# Reading a Nanobody Interface on Phosphoribosylglycinamide Formyltransferase 1

The target is phosphoribosylglycinamide formyltransferase 1 from an unclassified member of the Pelagibacteraceae, an enzyme of purine synthesis. The chain studied, which may be one domain of the protein, is this: MKLIKKKNVTFLLSGGGSNLHRILKKNLTSKKFNTISIISNNQLSKQIKELIKSNELEIKIYEKVSNLKPKLMGDCDLVFSVGYLKKINSEIIESYEIINLHPSLLPKYKGLMTHKRMLINKEAKYGYSIHKVTKYLDDGKILSQNKKDISTINEARLSSNHKRLEHQRVYRDLVNLLN

The site combines nonpolar side chains, such as L78, I98, I99 and L178, with acidic ones: D75 and D77 in a loop, E91 and E94 on a helix, and E97 just beyond it. K132 adds a positive charge.

The binder is a nanobody, numbered sequentially along the chain shown. It starts as: DVQLVESGGGLVQAGGSLRVSCAASGRTFSTYSMGWFRQAPGKEREFVAAISSLLGTTYYADSVKGRFTISRDSAKNTVYLQMNSLKPEDTAVYYCAAREKPRFAELRKPGAFDYWGQGTQVTVSS

Here is the predicted structure of the unmutated complex.
């Protein structure tokens, strides 16, 4: 009987990577996929680097990357953009299947500053979308969404509650998409 | 090992439609990306369409874009090619192909595929 091969994932980010840290930590236990590369246009947080080092994970790390190139992605099945704030060039879009985590219930609130705009418009619910990346910003097929009721008028608190939702749910969403 | 069997080929009038199918044997369908290629007499085998196993992303040759649709039925381990607005230039043997490797962009090249069917003849009369 042939073993089912795990899927290979490459991650893109720009910021501190709290979602990526949570995803990597959960995958240490459940081991549902392989992480091939982590690519950031900035420096990765010490927290992520320490997680990788202390668990001896074989992950290629690329920091301060100004231009994405296929060679950085490795032999991956999926590219997951989690907090990557730059436009992904057409060479990469045409070469890889790419999904993105967006902090709104698409198609609403494409682009930036989603929580500020949601509060101004007095939205009842917040949530995130995981969607396919195309050459058009936040316009690809929606693959997964999770939502909760808005219970605050404070933008910082809404953003914190939203981040907690992502930390709780995004890993499972990723695993489901890989199956 | 994977076996691919095409069916549904035949003779159709120009402007007509035809659906060809490719049944895949074994456990590998869910992990394989699938493609359709065609070869007319005296010509090299050319890319027609592909669909990824993971996200179902589809790609088409420019010559068939808007007329052909690739789809898959995972329950039946089958990939389909719906061919509409057929032209005499679409006449060819249509081959199904499968690949386990993860990079999607290479699915447009025949050399990227590990497994091939025997082909089904599609003939479009004027």
């Amino acid at each position: 009987m042939k073993l089912i091969k795990k899927k290979n994932v490459t991650f893109l980010l720009s910021g501190g990577g709290s979602n990526l840290h949570r995803i990597l930590k959960k995958n240490l236990t459940s081991k549902k996929f392989n992480t091939i590369s982590i690519i950031s246009n900035n420096q990765l947080s010490k927290q992520i680097k320490e997680l990788i080092k202390s668990n001896e994970l074989e992950i290629k790390i690329y920091e301060k990357v100004s231009n994405l190139k296929p060679k950085l992605m490795g032999d991956c099945d999926l590219v997951f953009s989690v907090g990557y704030l730059k436009k992904i060039n057409s060479e990469i879009i045409e070469s890889y299947e790419i999904i993105n985590l967006h902090p709104s219930l698409l198609p609403k609130y494409k682009g930036l500053m989603t929580h500020k705009r949601m509060l101004i418009n007095k939205e009842a619910k917040y949530g995130y979308s995981i969607h396919k990346v195309t050459k058009y910003l936040d316009d690809g097929k929606i693959l997964s969404q999770n939502k909760k009721d808005i219970s605050t008028i404070n933008e910082a608190r809404l953003s914190s509650n939203h981040k907690r939702l992502e930390h709780q749910r995004v890993y499972r969403d990723l695993v489901n998409l890989l199956n | 090992d994977v076996q691919l069997v095409e069916s549904g080929g035949g003779l159709v009038q120009a402007g007509g439609s035809l659906r060809v199918s490719c049944a895949a044997s074994g456990r590998t369908f869910s992990t394989y990306s699938m493609g359709w290629f065609r070869q007319a007499p005296g010509k090299e085998r050319e890319f027609v369409a592909a669909i990824s196993s993971l996200l179902g992303t589809t790609y088409y040759a420019d010559s068939v874009k808007g007329r052909f649709t690739i789809s898959r039925d995972s329950a039946k381990n089958t990939v389909y090619l719906q061919m509409n607005s057929l032209k005499p230039e679409d006449t060819a043997v249509y081959y199904c192909a499968a690949r386990e490797k993860p990079r999607f962009a290479e699915l447009r090249k025949p050399g990227a595929f590990d497994y091939w069917g025997q082909g089904t003849q599609v003939t479009v009369s004027s």

Its CDR2 supplies most of the initial contacts. L54 and L55 lie against nonpolar target residues, S52 and T57 hydrogen-bond to E97, and F104 of CDR3 also rests on E97. Each step below makes two substitutions in the working design, the best version so far. Structures and binding effects alike are computed, not measured; plausible as they may be, they remain predictions.

## Step 1: R27Y and R103Y

The affinity of the R27Y and R103Y variant, set against the working design, is predicted to come out far behind. The working design is unchanged. Binder R27, in CDR1, only grazes target K2, while R103, in CDR3, lies near D75 and C76. The variant has no reliably modelled pose, so its new contacts cannot be read. Losing a positive charge near acidic D75 may contribute, but the two substitutions are not separated.

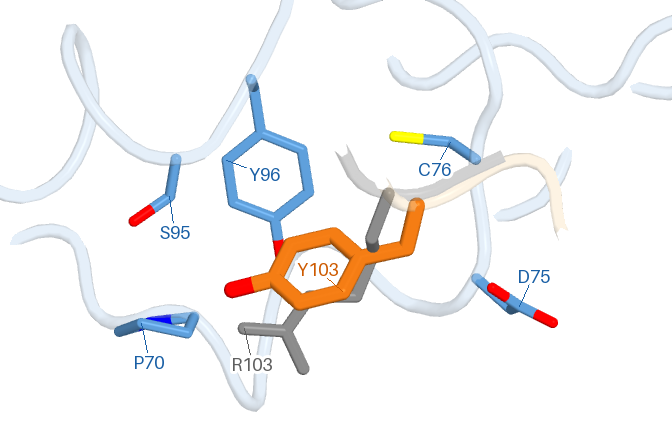
R103Y near target residues D75, C76 and Y96, with the old side chain in gray, the new one in orange and the target's residues in blue. Here and below, any dashes link polar atoms that lie close in one sampled model; the description keeps to bonds found in a majority of the models.

## Step 2: S52R and L55D

For this binder, S52R together with L55D is predicted to hinder binding severely, and neither is kept. In CDR2, S52 hydrogen-bonds to target E97, and L55 nestles against L78, E97, I99 and K132. The variant's own pose is unreliable. A likely problem is D55, which would put a charged side chain where a nonpolar one meets L78 and I99; the share due to R52 is unknown.

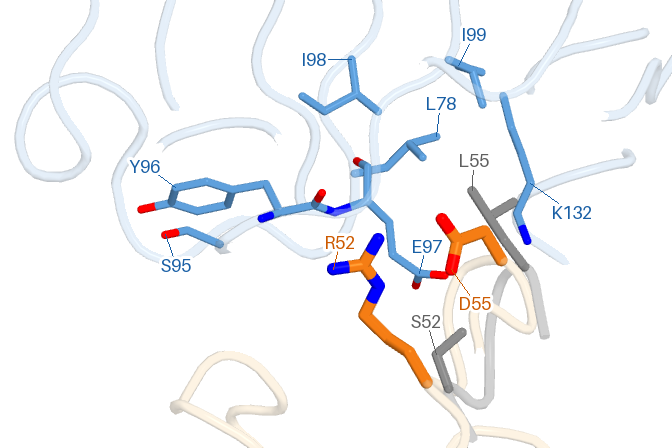
S52R and L55D, laid onto the earlier design's pose, near L78, E97, I99 and K132.

## Step 3: L54Q and P102A

L54Q with P102A renders the binder less potent at binding the target, according to the prediction, so the working design stands. L54, in CDR2, covers target L78 and L178, whereas P102, in CDR3, makes only slight contact with D77. No dependable pose shows what replaces these contacts. Polar glutamine probably suits the two target leucines less well than leucine does, though P102A may also matter.

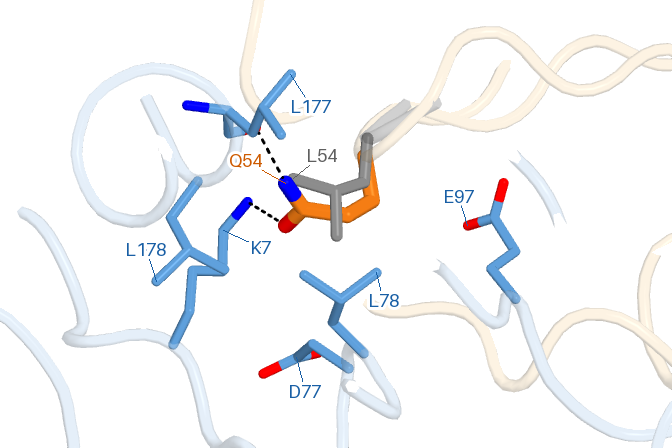
L54Q near target residues D77, L78 and L178.

## Step 4: S52T and E106L

It is S52T with E106L that is being evaluated, and the resulting binder is predicted to be a tighter binder of the target than the working design. Both substitutions are carried forward. T52 keeps the hydrogen bond to target E97 and adds side-chain packing there. In CDR3, E106 had no steady contact; L106 now lies against E91. The pose shifts too: R99 gains a hydrogen bond to the backbone of S95, while T57 loses its contacts with E97. Removing a negative charge near E91 may help, but the pair is not separated.

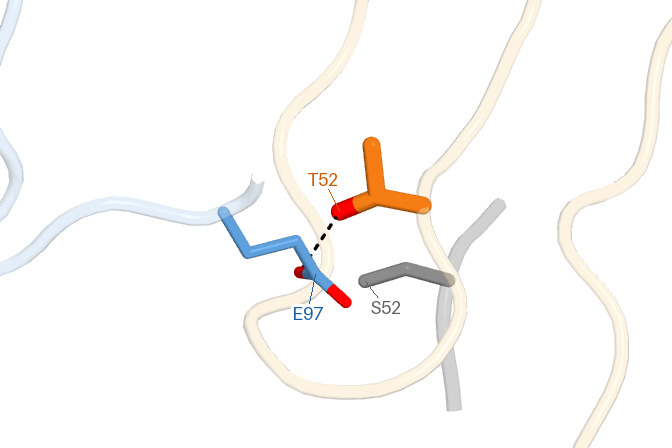
S52T beside target residue E97.

## Step 5: L55K and P102I

Effect on affinity, L55K with P102I: strongly detrimental, by prediction. Neither substitution is retained. L55 still packs against target L78, E97, I99 and K132, and its backbone hydrogen-bonds to E97 and K132. P102 touches C76 and D77 only lightly. The variant's pose is not trustworthy. Lysine would bring a charge into a partly nonpolar setting and near K132, which may be costly even with E97 nearby.

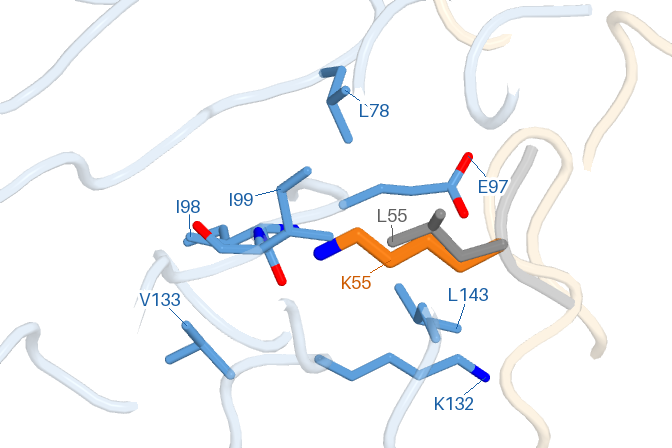
L55K, laid onto the earlier design's pose, near L78, E97, I99 and K132.

## Step 6: S53R and T57W

Once S53R and T57W are made, the interaction with the target is predicted to be strengthened, and both join the working design. In CDR2, S53 gives up a hydrogen bond to target E97, and R53 forms a salt bridge with D77. T57 had a hydrogen bond to K132; W57 instead spreads over E97, I98, I99 and K132. Tryptophan's large aromatic surface probably suits this strand, though R53 may share the credit. L55 shifts, leaving I99 and K132 and meeting L177.

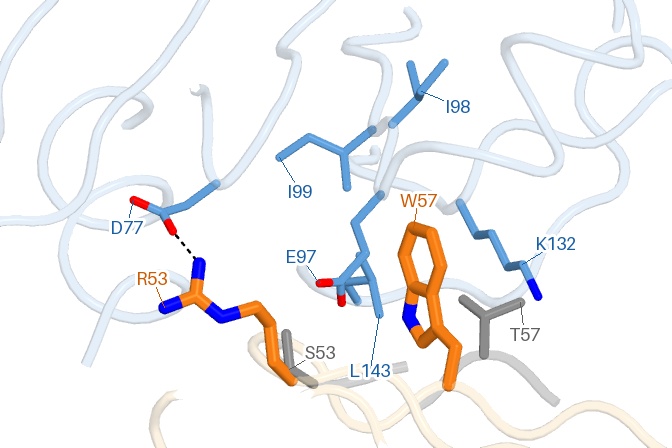
S53R and T57W near target residues D77, E97, I98, I99 and K132.

## Step 7: P102H and F104S

The affinity of the P102H and F104S variant, set against the working design, is predicted to come out behind. The working design does not change. In CDR3, H102 keeps the contact with target C76 and adds a backbone hydrogen bond to D75. F104 had touched P70, E91, I92, S95 and Y96, with a backbone hydrogen bond to Y96; S104 retains only P70. R108 gains a salt bridge with E94. The contacts do not show which substitution causes the loss.

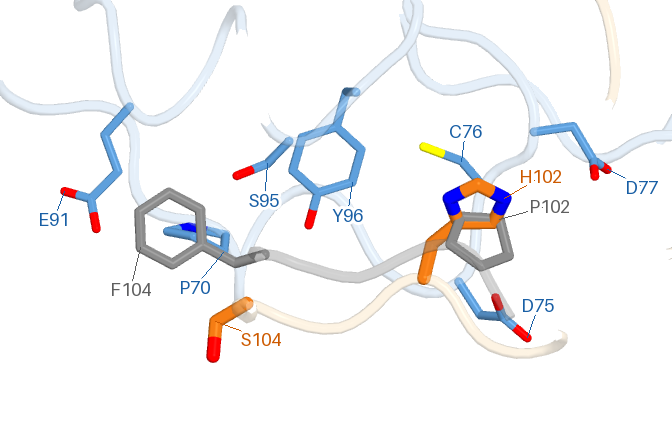
P102H and F104S near target residues P70, D75, C76, E91 and Y96.

## Step 8: T52M and F104G

For this binder, T52M with F104G is predicted to help binding, and both are carried forward. T52's hydrogen bond to target E97 disappears, but M52 packs against Y96 and E97. G104 gives up nearly all the contact F104 had made, leaving only light touches on P70, K71 and Y96. Elsewhere, the backbones of G56 and W57 now hydrogen-bond to E97, and Y59 reaches E94. Methionine's larger nonpolar side chain may help offset the lost phenylalanine, but the pair was not split.

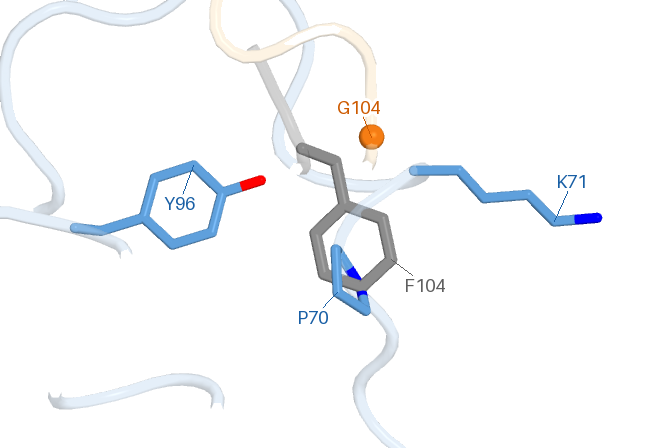
F104G near target residues P70, K71 and Y96, with the old binder laid onto the new pose.

## Step 9: R53K and L106E

R53K with L106E renders the binder less potent at binding the target, as modelled, so neither is kept. K53 preserves the salt bridge with target D77. In CDR3, L106 had packed on P70 and E91; E106 still meets P70 but now places a negative charge close to E91. That repulsion is a plausible cause, even though E100 gains a salt bridge with K5.

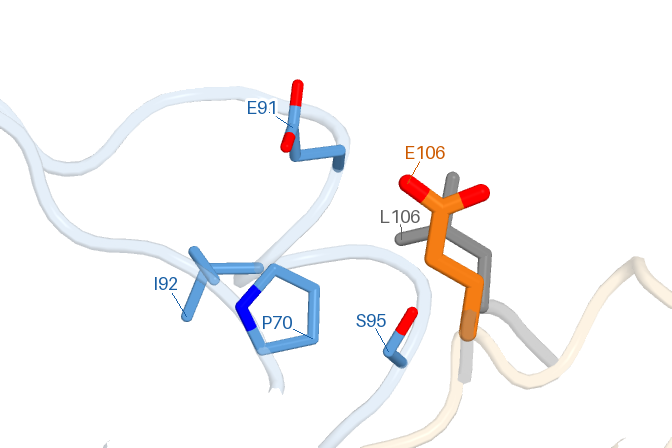
L106E near target residues P70 and E91.

## Step 10: M52L and R53N

It is M52L with R53N that is being evaluated, and the resulting binder is predicted to be about as tight a binder of the target as the working design, which is left as it was. L52 keeps M52's contacts with target Y96 and E97. N53 loses the salt bridge with D77 and only brushes D77 and E97. Leucine and methionine are both nonpolar, which may explain their similar fit here; the salt bridge from position 53 does not appear indispensable.

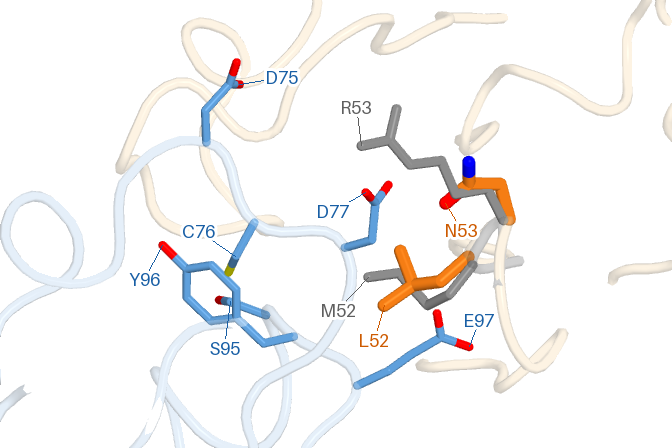
M52L and R53N near target residues D77, Y96 and E97.

## Step 11: R27P and L107G

Effect on affinity, R27P with L107G: strongly detrimental, by prediction. The working design holds. R27 has no steady target contact, and P27 barely meets K2. In CDR3, L107 rests against target E94 and S95 and makes a backbone hydrogen bond to S95; G107 keeps none of this. Losing leucine's side chain probably hurts, although R27P is not ruled out. New contacts from A105 to Y96 do not make up the difference.

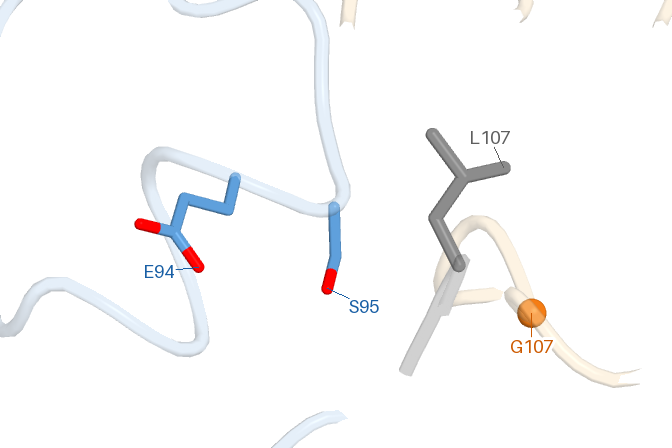
L107G near target residues E94 and S95.

## Step 12: M52S and L107A

Once M52S and L107A are made, the interaction with the target is predicted to be severely undermined, and both are dropped. S52 hydrogen-bonds to target E97 and still packs there, but loses M52's contact with Y96. A107 only skims E94, without L107's packing on S95 or backbone hydrogen bond to it. Both new side chains are smaller, and the lost nonpolar surface may explain the result.

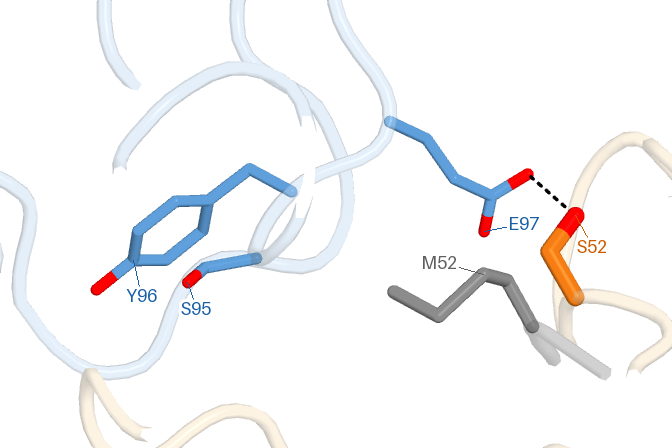
M52S near target residues Y96 and E97.

## Step 13: W57T and R108L

The affinity of the W57T and R108L variant, set against the working design, is predicted to come out far behind. The working design keeps W57 and R108. T57 hydrogen-bonds to target E97 and K132 but gives up W57's packing on I98, I99 and K132. In CDR3, R108 forms a salt bridge with E94, which L108 cannot replace. Lost aromatic surface and lost charge pairing could each contribute.

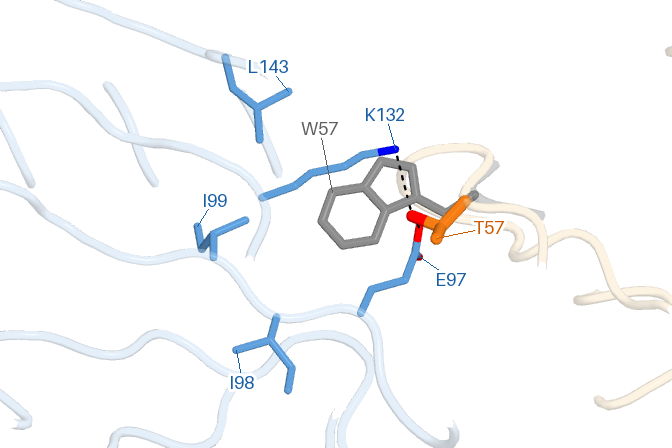
W57T near target residues E97, I98, I99 and K132.

## Step 14: G56A and R99H

For this binder, G56A with R99H is predicted to hinder binding, and neither is adopted. A56 preserves the backbone hydrogen bond to target E97. In CDR3, R99's side chain hydrogen-bonds to the backbone of S95, while H99 has no steady contact. That missing bond may account for the loss, but G56A was not tested alone.

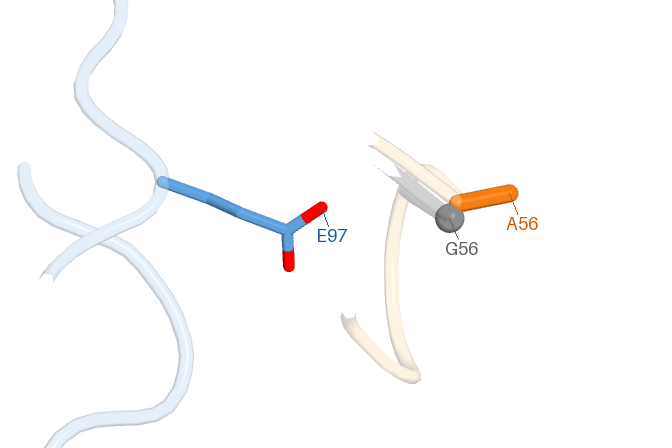
G56A beside target residue E97.

## Step 15: L55A and A105Y

L55A with A105Y renders the binder far less potent at binding the target, according to the prediction. The working design is retained. A55 keeps the backbone hydrogen bond to target E97 but not L55's side-chain packing there. Y105, like A105, only lightly touches P70 and Y96. The smaller side chain at position 55 is a plausible cause; the backbone bonds from G56 and W57 to E97 also vanish.

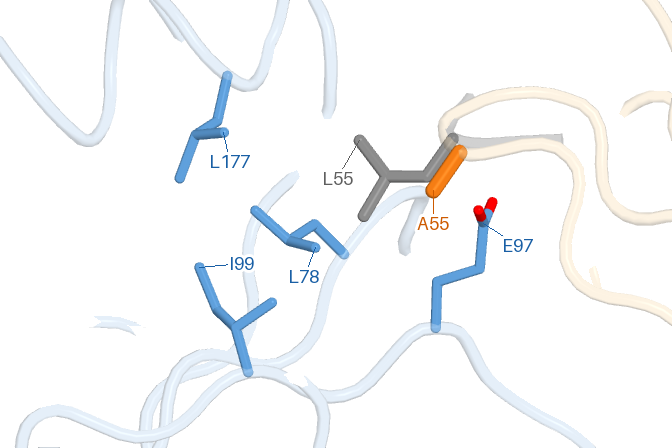
L55A near target residues L78, E97, I99 and L177.

## Step 16: K101R and A105K

It is K101R with A105K that is being evaluated, and the resulting binder is predicted to be a tighter binder of the target than the working design. Both are carried forward. In CDR3, K101 had packed only on target D75; R101 packs on D75 and D77, forms a salt bridge with D77 and hydrogen-bonds to the backbone of K6. K105 touches P70 and Y96 as slightly as A105 did. The added charge pairing at R101 is the likelier source of the gain, though not an isolated one.

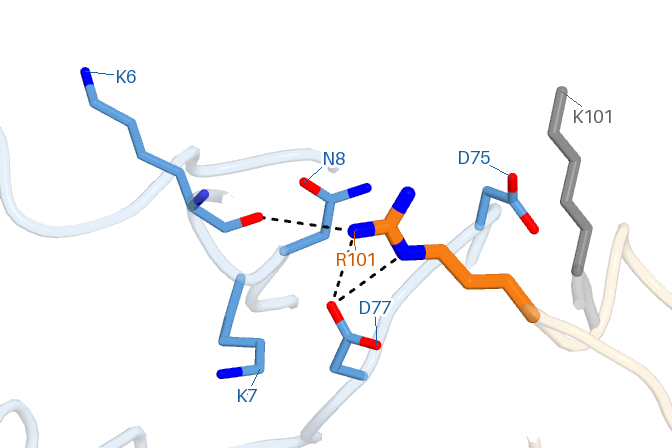
K101R near target residues K6, D75 and D77.

## Step 17: L55E and R108F

Effect on affinity, L55E with R108F: strongly detrimental, by prediction. Neither enters the working design. L55 packs on target E97 and hydrogen-bonds to it through its backbone, while R108 packs on E94 and forms a salt bridge with it. The variant has no pose firm enough to interpret. Both substitutions remove a suitable partner for an acidic residue, and E55 could also add repulsion near E97.

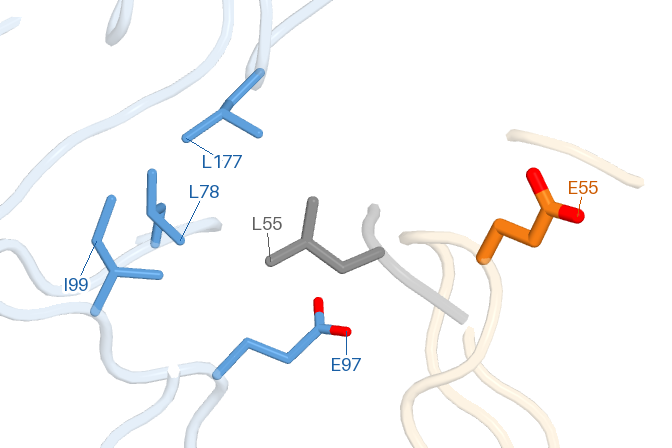
L55E, laid onto the earlier design's pose, near target residues L78, E97, I99 and L177.

## Step 18: L55E and R103S

Once L55E and R103S are made, the interaction with the target is predicted to be severely undermined, and the working design remains in place. E55 loses L55's contacts with target E97 and comes only loosely near K141. R103's backbone hydrogen bond to D75 gives way to one from S103's side chain. L54 also loses K7, D77 and L178. Replacing nonpolar leucine with a charged residue is a likely factor, though R103S may add to the damage.

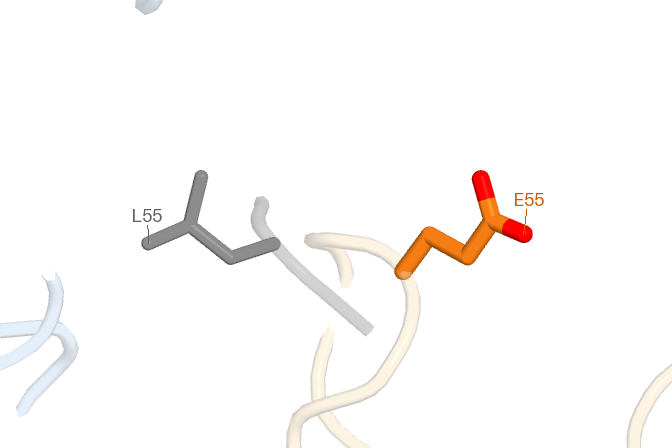
L55E with the old binder laid onto the new pose, where no target residue is close enough to be drawn.

## The resulting design

The best design is the one reached with K101R and A105K. Relative to the start, it carries S52M, S53R, T57W, K101R, F104G, A105K and E106L, and it is predicted to bind far better: DVQLVESGGGLVQAGGSLRVSCAASGRTFSTYSMGWFRQAPGKEREFVAAIMRLLGWTYYADSVKGRFTISRDSAKNTVYLQMNSLKPEDTAVYYCAARERPRGKLLRKPGAFDYWGQGTQVTVSS

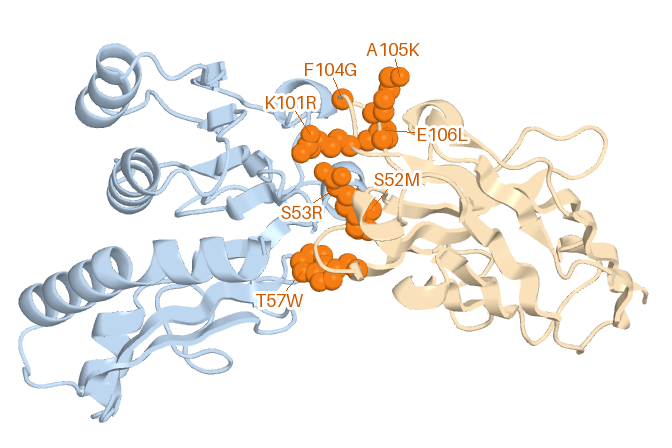
The whole final complex, with the target in pale blue, the binder in pale orange and the side chains that differ from the start as orange spheres.

## What this target wants from a binder

The predictions favor a CDR2 with a nonpolar core. Position 55 gives the most consistent signal: aspartate, lysine, alanine and glutamate all accompany large losses, so leucine is the safest choice. Leucine also looks suitable at 54, against L78 and L178, though only glutamine was tried instead. At 57, tryptophan is favored over threonine for its broad contact around E97, I98, I99 and K132. At 52, methionine and leucine seem interchangeable.

Around this core, the acidic residues favor positive partners: R101 for D77 and R108 for E94. Arginine at 53 also pairs with D77, but appears less essential. R99 and R103 are worth keeping, with less certainty about why.

In CDR3, leucine is favored at 107 over glycine or alanine, and at 106 over glutamate, which approaches E91. An aromatic residue at 104 is not required, since glycine appears in a favorable pair.

The predictions advise against charged or shortened side chains at 55, new negative charges facing E91 or E97, and loss of the arginine facing E94. Because substitutions came in pairs, most of these lessons are well-supported suspicions, not isolated effects.